# Side-chain replacements in a nanobody against a DUF3303 protein

The target was a DUF3303 domain-containing protein from Chloroflexota: MLHMVMLNHTSDNCPGVSIPIRDRVLTMFNTLEEVLSKHSCSLVGSWINKSSHVSFFLVEGPDAHAVDSLIVDFGLAVWNHAVIYPVMEFEQAVTGLPTG

The starting binder was a 117-residue nanobody (VHH): EVQLVESGGGLVQPGGSLRLSCVGSGRHFWLYSVGWYRQAPGQEPEFLARISGIDNTKYADSVKGRFTISRDLAKSTVYLQMDYLKPEDTAVYYCNAHRKSRGEEAWGQGTQVTVSS

Here is the predicted structure of the unmutated complex.
């Protein structure tokens, strides 16, 4: 099942200005596939808006609890506000609409 | 599925250096753990080096200190720098990419390295 994870941090709490946070990000990238696999998740896509300090991760996982555990295991909740949205392909959503 | 193209092989004198390149194409190559293996005729493939993430590296004892693996994420390329080459390094060198969360694996077609006078 697809989940869109939205992460937001303050400008003073950014990997670009904080060495401890930068080190957390480097550790996450060096162990990314191992931790994803541990939680039965995989990464489908990722995006960042640098000026707003917002990032988006599209995650395939069994349920929102697995995705939440993944976010915590990466240490992302320490320096981000996190929101998990269950999502589906737009085409899948429209096939369930009444047609008359 | 990722596709891999190796290059940089050739003939070199003992004590010389070569740099092999493995260019990855396809979606999400940056998520793959990428390694180098070699195989001489009639022998089993030998693991040489592997890189995960940005700088999480592992080396076989037989090449530690002589070979260096690195990656350029912007170019979707993994390099194997081979220094102080010896005749026993002569083999076909293969690039391997593995994505654990999906159980996906790919191999390149190989590049010949020959170390001789």
């Amino acid at each position: 099942m697809l989940h869109m994870v939205m992460l937001n941090h303050t400008s003073d709490n950014c990997p670009g200005v904080s060495i401890p946070i930068r080190d957390r990000v480097l550790t996450m990238f060096n162990t990314l596939e191992e931790v994803l696999s541990k939680h039965s998740c995989s990464l489908v896509g990722s995006w960042i808006n640098k000026s707003s300090h917002v990032s988006f991760f599209l995650v395939e996982g069994p349920d929102a609890h697995a995705v939440d555990s993944l976010i915590v295991d990466f240490g992302l909740a320490v320096w981000n506000h996190a929101v998990i949205y269950p999502v589906m392909e737009f085409e899948q959503a429209v096939t369930g609409l009444p047609t008359g | 599925e990722v596709q891999l193209v190796e290059s940089g092989g050739g003939l070199v004198q003992p004590g010389g250096s070569l740099r092999l390149s493995c260019v990855g194409s396809g979606r999400h190559f940056w998520l793959y753990s990428v390694g180098w293996y070699r195989q001489a005729p009639g022998q089993e493939p030998e693991f040489l080096a592997r890189i995960s993430g940005i700088d999480n590296t592992k080396y076989a004892d037989s090449v530690k200190g002589r070979f260096t693996i690195s990656r350029d994420l912007a170019k979707s390329t993994v390099y194997l720098q081979m220094d102080y080459l010896k005749p026993e390094d002569t083999a076909v060198y293969y690039c391997n990419a593995h994505r654990k969360s999906r159980g996906e694996e790919a191999w390149g077609q190989g590049t010949q390295v020959t170390v001789s006078s």

Numbering runs sequentially along each chain rather than following an antibody scheme. All structures and effects on binding were computed, not measured.

The site combined a helical stretch of the target, from L26 to S37, with strand residues S42 to S46. The binder's CDR1 lay on a hydrophobic patch formed by target F29, L32 and L43. CDR2 gathered around target N30, and CDR3 reached target E33, S37 and S42. Each variant was compared with the reference, the best design up to that point.

## L31F + I54L

Predicted binding rose with L31F + I54L. In CDR1, leucine 31 had rested on target L32, E33 and L43, whereas phenylalanine lay along the strand at L43, V44 and G45. In CDR2, leucine 54 kept the backbone hydrogen bond to target N30 but lost isoleucine's contact with F29. CDR3 also adjusted, with binder K100 gaining a backbone hydrogen bond to target E33. Neither replacement could be credited alone, and both entered the reference.

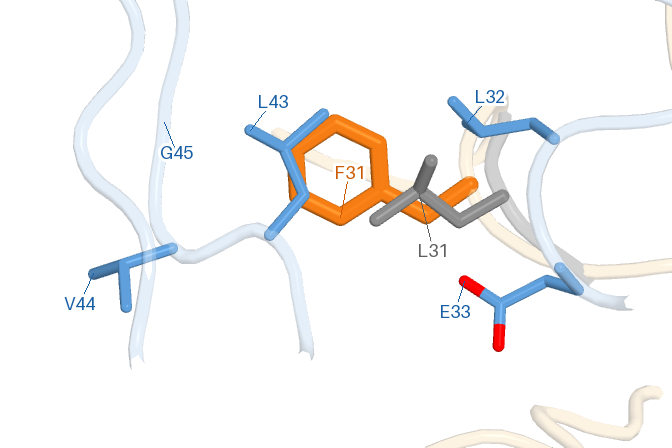
L31F is shown with the old side chain in gray, the new one in orange, and target L32, E33 and L43 to G45 in blue. In every panel, a dashed line is a polar contact in that particular model; the text goes by what most predictions agree on, which may be fewer bonds.

## K100Y + S101N

If tested, K100Y + S101N would be expected to fall far behind the reference. The model could not place this variant reliably. Both CDR3 residues had hydrogen-bonded to target E33, and the small S101 had fitted against target L36, S37 and S42. Bulkier side chains may have crowded this junction of helix and strand. The pair was dropped.

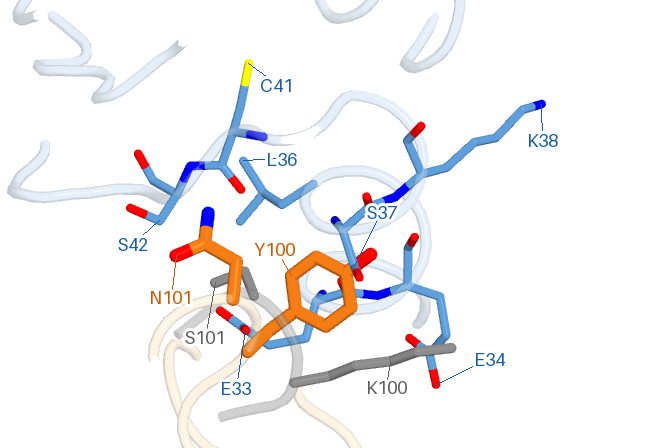
K100Y + S101N is laid onto the earlier pose near target E33, L36, S37 and S42.

## F31G

F31G was a large predicted loss for binding and was discarded. Phenylalanine had covered target L43, V44 and G45, and with glycine no dependable binding arrangement emerged. Removing the side chain takes away hydrophobic surface and loosens the backbone, either of which could have unsettled CDR1.

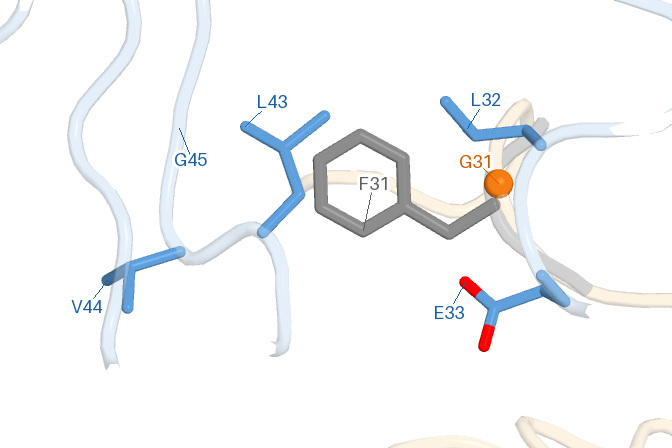
F31G is shown beside target L32, E33, L43, V44 and G45.

## S52Y + D55T

For S52Y + D55T, modelled binding was higher. Position 52 in CDR2 only grazed the target with either side chain. Threonine 55 preserved aspartate's hydrogen bonding to target N30, and binder L54 picked up a contact with target L26. Shedding a negative charge near target E33 and E34 may have helped, as may a small shift of the loop, but the two replacements were not separated. Both were carried forward.

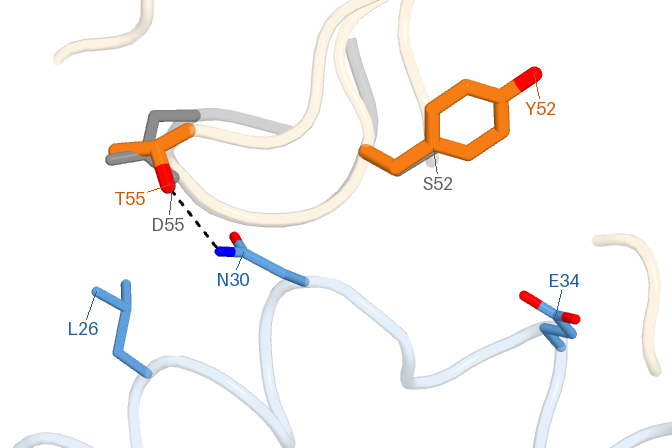
S52Y + D55T is shown with target L26, N30 and E34.

## K100V + R102W

Relative to the reference, K100V + R102W greatly weakened the predicted association. Valine 100 kept the backbone hydrogen bond to target E33 but lost lysine's contact with S37. Tryptophan 102 lay against target S42 and V44 without arginine's hydrogen bond to S42. Two positive charges also disappeared from a loop facing an acidic surface, which the added nonpolar contact probably could not offset. The reference stood.

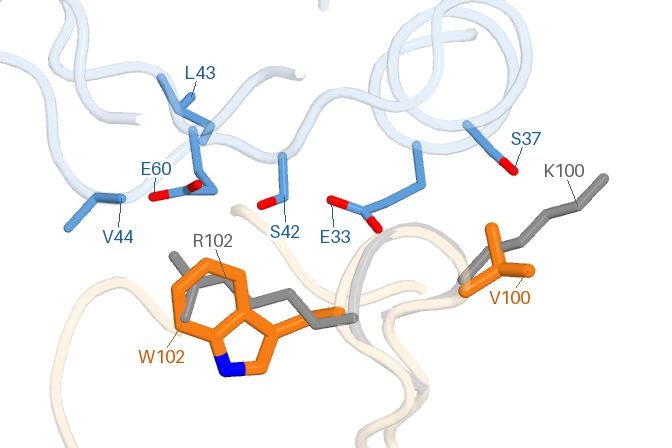
K100V + R102W is shown with target E33, S37, S42, V44 and E60.

## N56Y + R102S

Computationally, the binder carrying N56Y + R102S bound much less favorably than the reference, and its position on the target was uncertain. In CDR2, N56 had hydrogen-bonded to the backbone of target N30, and in CDR3, R102 had done so to target S42. Tyrosine is much larger than asparagine and serine far shorter than arginine, so both links may have been out of reach. Neither replacement was kept.

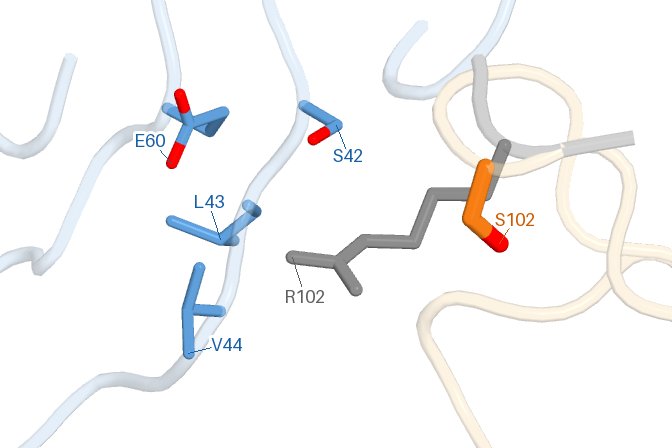
R102S is laid onto the earlier pose beside target S42, L43, V44 and E60.

## F31L

Given F31L, predicted binding rose. The restored leucine returned to target L32, E33 and L43, and binder H28 regained its hydrogen bond to the backbone of target V44. A branched aliphatic side chain appeared to fit between helix and strand better than the aromatic ring. This suggested that the earlier gain from L31F + I54L had come from I54L, although the surrounding design had since changed. L31 went back into the reference.

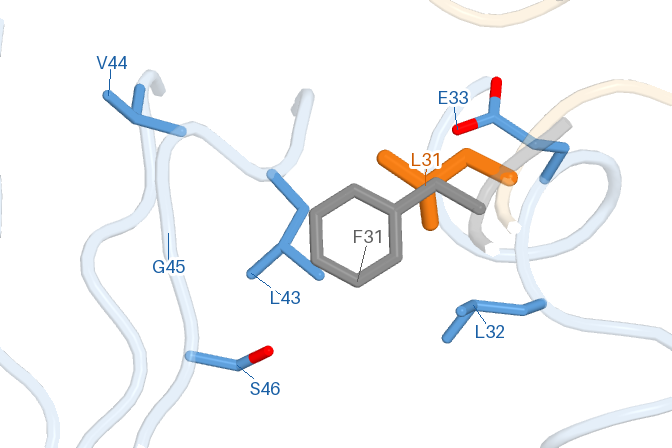
F31L is shown among target L32, E33 and L43 to S46.

## R99L + S101P

In a test, R99L + S101P should trail the reference by a wide margin, as the model found no convincing complex. In CDR3, R99 had bridged the site, forming a salt bridge with target E33 and a hydrogen bond to the backbone of L43. Leucine can do neither. Proline lacks both the hydroxyl and the backbone NH of S101, the binder's other main partner for target E33. The variant was set aside.

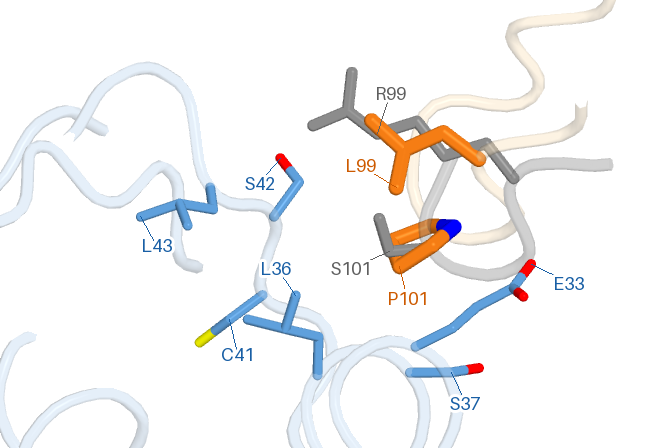
R99L + S101P is shown with target E33, L36, S37, S42 and L43.

## Y52T + R99H

Y52T + R99H was a heavy predicted loss, with no trustworthy placement, and was not adopted. Binder Y52 had only brushed target N30, which made R99 the likelier cause, though an indirect role for Y52 remained possible. Histidine is shorter than arginine and mostly uncharged at neutral pH, so it is poorly suited to linking target E33 and L43.

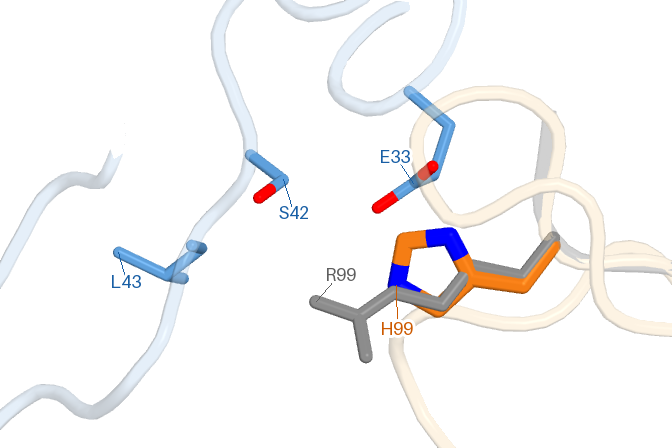
R99H is laid onto the earlier pose near target E33, S42 and L43.

## R27K

For R27K, computed binding was about steady. This CDR1 arginine had made only glancing contact with target V44, and lysine made no lasting contact at all. A swap that preserves charge at the rim of an interface often changes little. The reference retained R27.

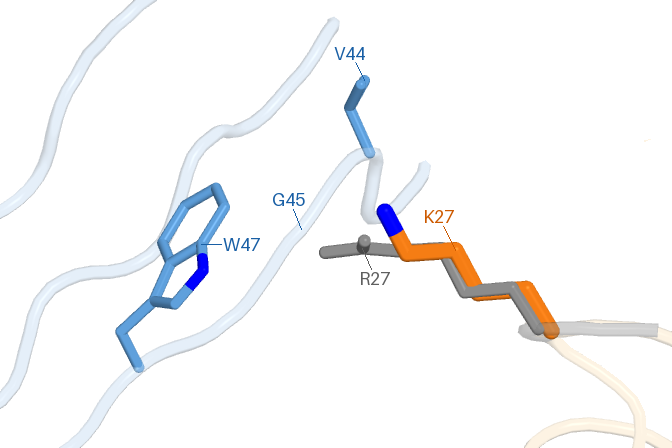
R27K is shown near target V44, G45 and W47.

## T55I + R99S

Against the reference, T55I + R99S sharply weakened the predicted association and left the binding mode unresolved. Isoleucine is branched like threonine but lacks the hydroxyl available to target N30. Serine 99 has neither the charge to pair with target E33 nor arginine's reach toward L43. Polar anchors in both CDR2 and CDR3 were probably compromised, and the pair was rejected.

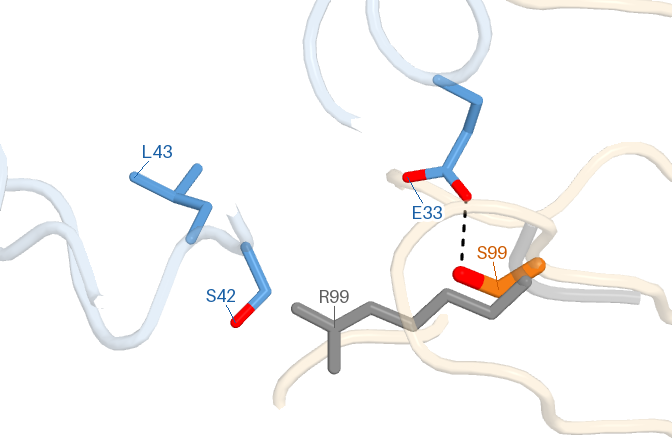
R99S is shown with target E33, S42 and L43.

## G53T + L54D

In the model, the binder with G53T + L54D bound far less favorably than the reference and could not be positioned with confidence. Binder G53 had sat just beside target F29 and N30, while L54 had leaned on F29. Threonine added bulk where space may have been short, and aspartate offered a charge to a nonpolar ring. Both were left behind.

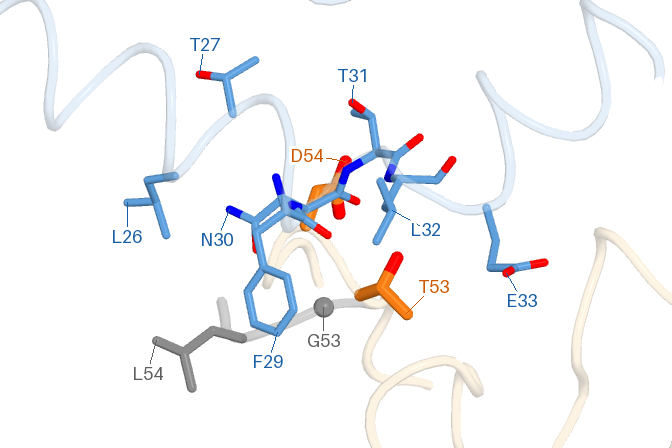
G53T + L54D is laid onto the earlier pose along target L26 to E33.

## G53K

Predicted binding dropped steeply with G53K, which also gave no reliable complex and was discarded. This single replacement showed that a residue with only faint contacts, here to target F29 and N30, can still matter. Glycine may have let CDR2 approach the helix closely, or allowed a turn that other residues adopt with difficulty.

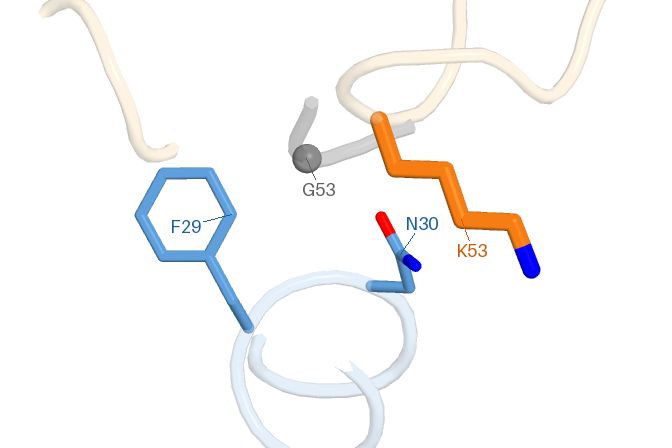
G53K is shown beside target F29 and N30.

## S101T

If tested, S101T would be expected to come out roughly level with the reference. Threonine preserved the hydrogen bonds to target E33 and the contacts with L36, S37 and S42, adding some packing against E33. The position evidently had room for an extra methyl group with the hydroxyl retained. With no clear advantage, S101 stayed.

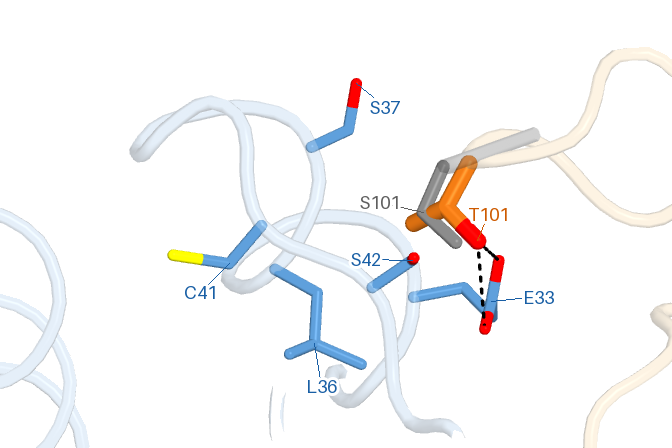
S101T is shown with target E33, L36, S37, C41 and S42.

## H28W + R99I

H28W + R99I was a major loss for modelled binding. In CDR1, tryptophan lay on target V44 and G45 but gave up histidine's hydrogen bond to the V44 backbone. Isoleucine 99 scarcely reached target E33, losing the salt bridge and the bond to L43, and binder L31 also slipped off E33. Nonpolar bulk seemed a poor substitute for these directional interactions, and neither replacement was retained.

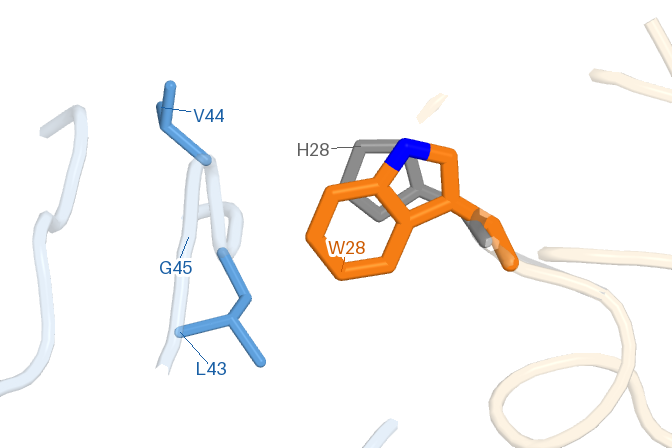
H28W is shown against target L43, V44 and G45.

## S101E + R102T

For S101E + R102T, predicted binding was much lower. Glutamate 101 still touched target L36 and S42 but made no hydrogen bonds to E33, whose like charge may have repelled it. Threonine 102 lost steady contact with the target. The disturbance extended to CDR1, where binder H28 traded its bond to target V44 for one to S46. The reference was unchanged.

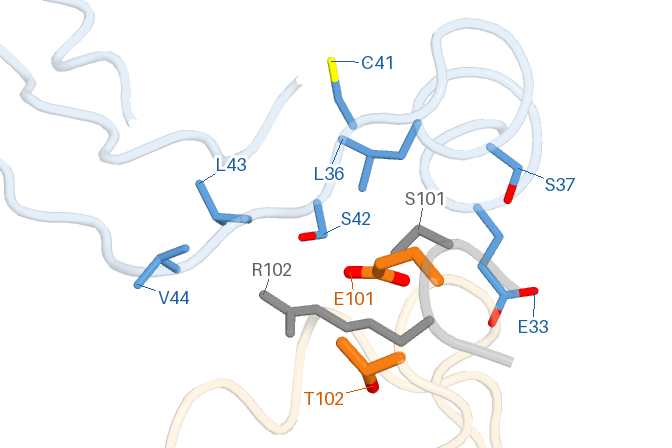
S101E + R102T is shown with target E33, L36, S37 and S42 to V44.

## T55H + N56L

Compared with the reference, T55H + N56L greatly weakened the computed association. The binder docked differently, with its H55 against target S46 and W47, hydrogen-bonded to the S46 backbone, and its L56 on target F29. Both positions had previously bonded to target N30, so this polar pair may have helped set the binder's orientation. The variant was not pursued.

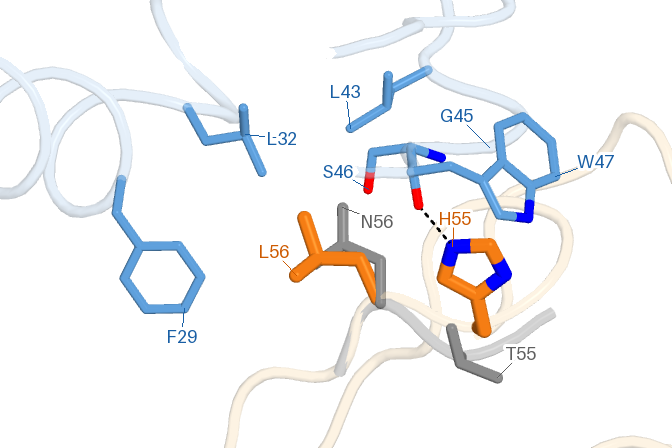
T55H + N56L is shown with the old binder laid onto the new pose, near target F29, S46 and W47.

## R27L + L31M

Computationally, the binder carrying R27L + L31M bound much less favorably than the reference, with no well-defined docking, and was dropped. Flexible methionine may have fitted target L32, E33 and L43 less snugly than leucine. Position 27 also lost its charge, which R27K had preserved. The contacts did not explain so large an effect.

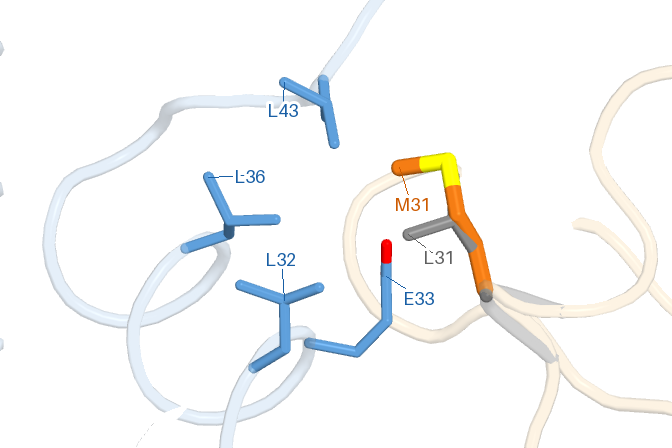
L31M is laid onto the earlier pose beside target L32, E33, L36 and L43.

## The resulting design

The best design overall carried S52Y + I54L + D55T: EVQLVESGGGLVQPGGSLRLSCVGSGRHFWLYSVGWYRQAPGQEPEFLARIYGLTNTKYADSVKGRFTISRDLAKSTVYLQMDYLKPEDTAVYYCNAHRKSRGEEAWGQGTQVTVSS

Its predicted binding was far better than that of the start, and its interface was modelled with confidence. All the net changes lay in CDR2. Binder L54 and framework residue L73 both rested on target F29.

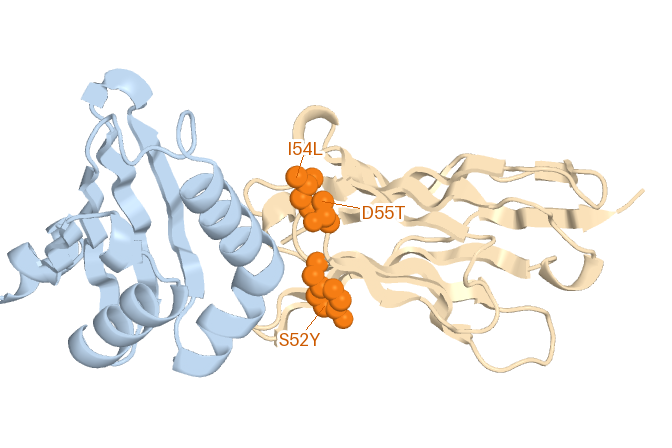
The whole final complex is shown with the target in pale blue, the binder in pale orange, and side chains that differ from the start as orange spheres.

## What this target wants from a binder

The predictions favored hydrophobic cover for target F29, L32 and L43, supplied by binder W30, L31 and L54. Leucine suited position 31 better than phenylalanine, and glycine there was very costly. Beside this patch, binder H28 hydrogen-bonded to the backbone of target V44.

Around target N30, they favored compact polar residues at binder positions 55 and 56, with glycine at 53. Y52, L54 and T55 each arrived as part of a pair, so their individual contributions remained uncertain.

At target E33 and the neighboring strand, they favored arginine at binder position 99, serine or threonine at 101, and positive residues at 100 and 102. Every variant that replaced R99 or R102 fared far worse, though each carried a second replacement. On this evidence, the changes to avoid were removing CDR3's positive charges, placing acidic residues against target E33 or F29, crowding binder position 53, and trading hydrogen bonds for nonpolar bulk.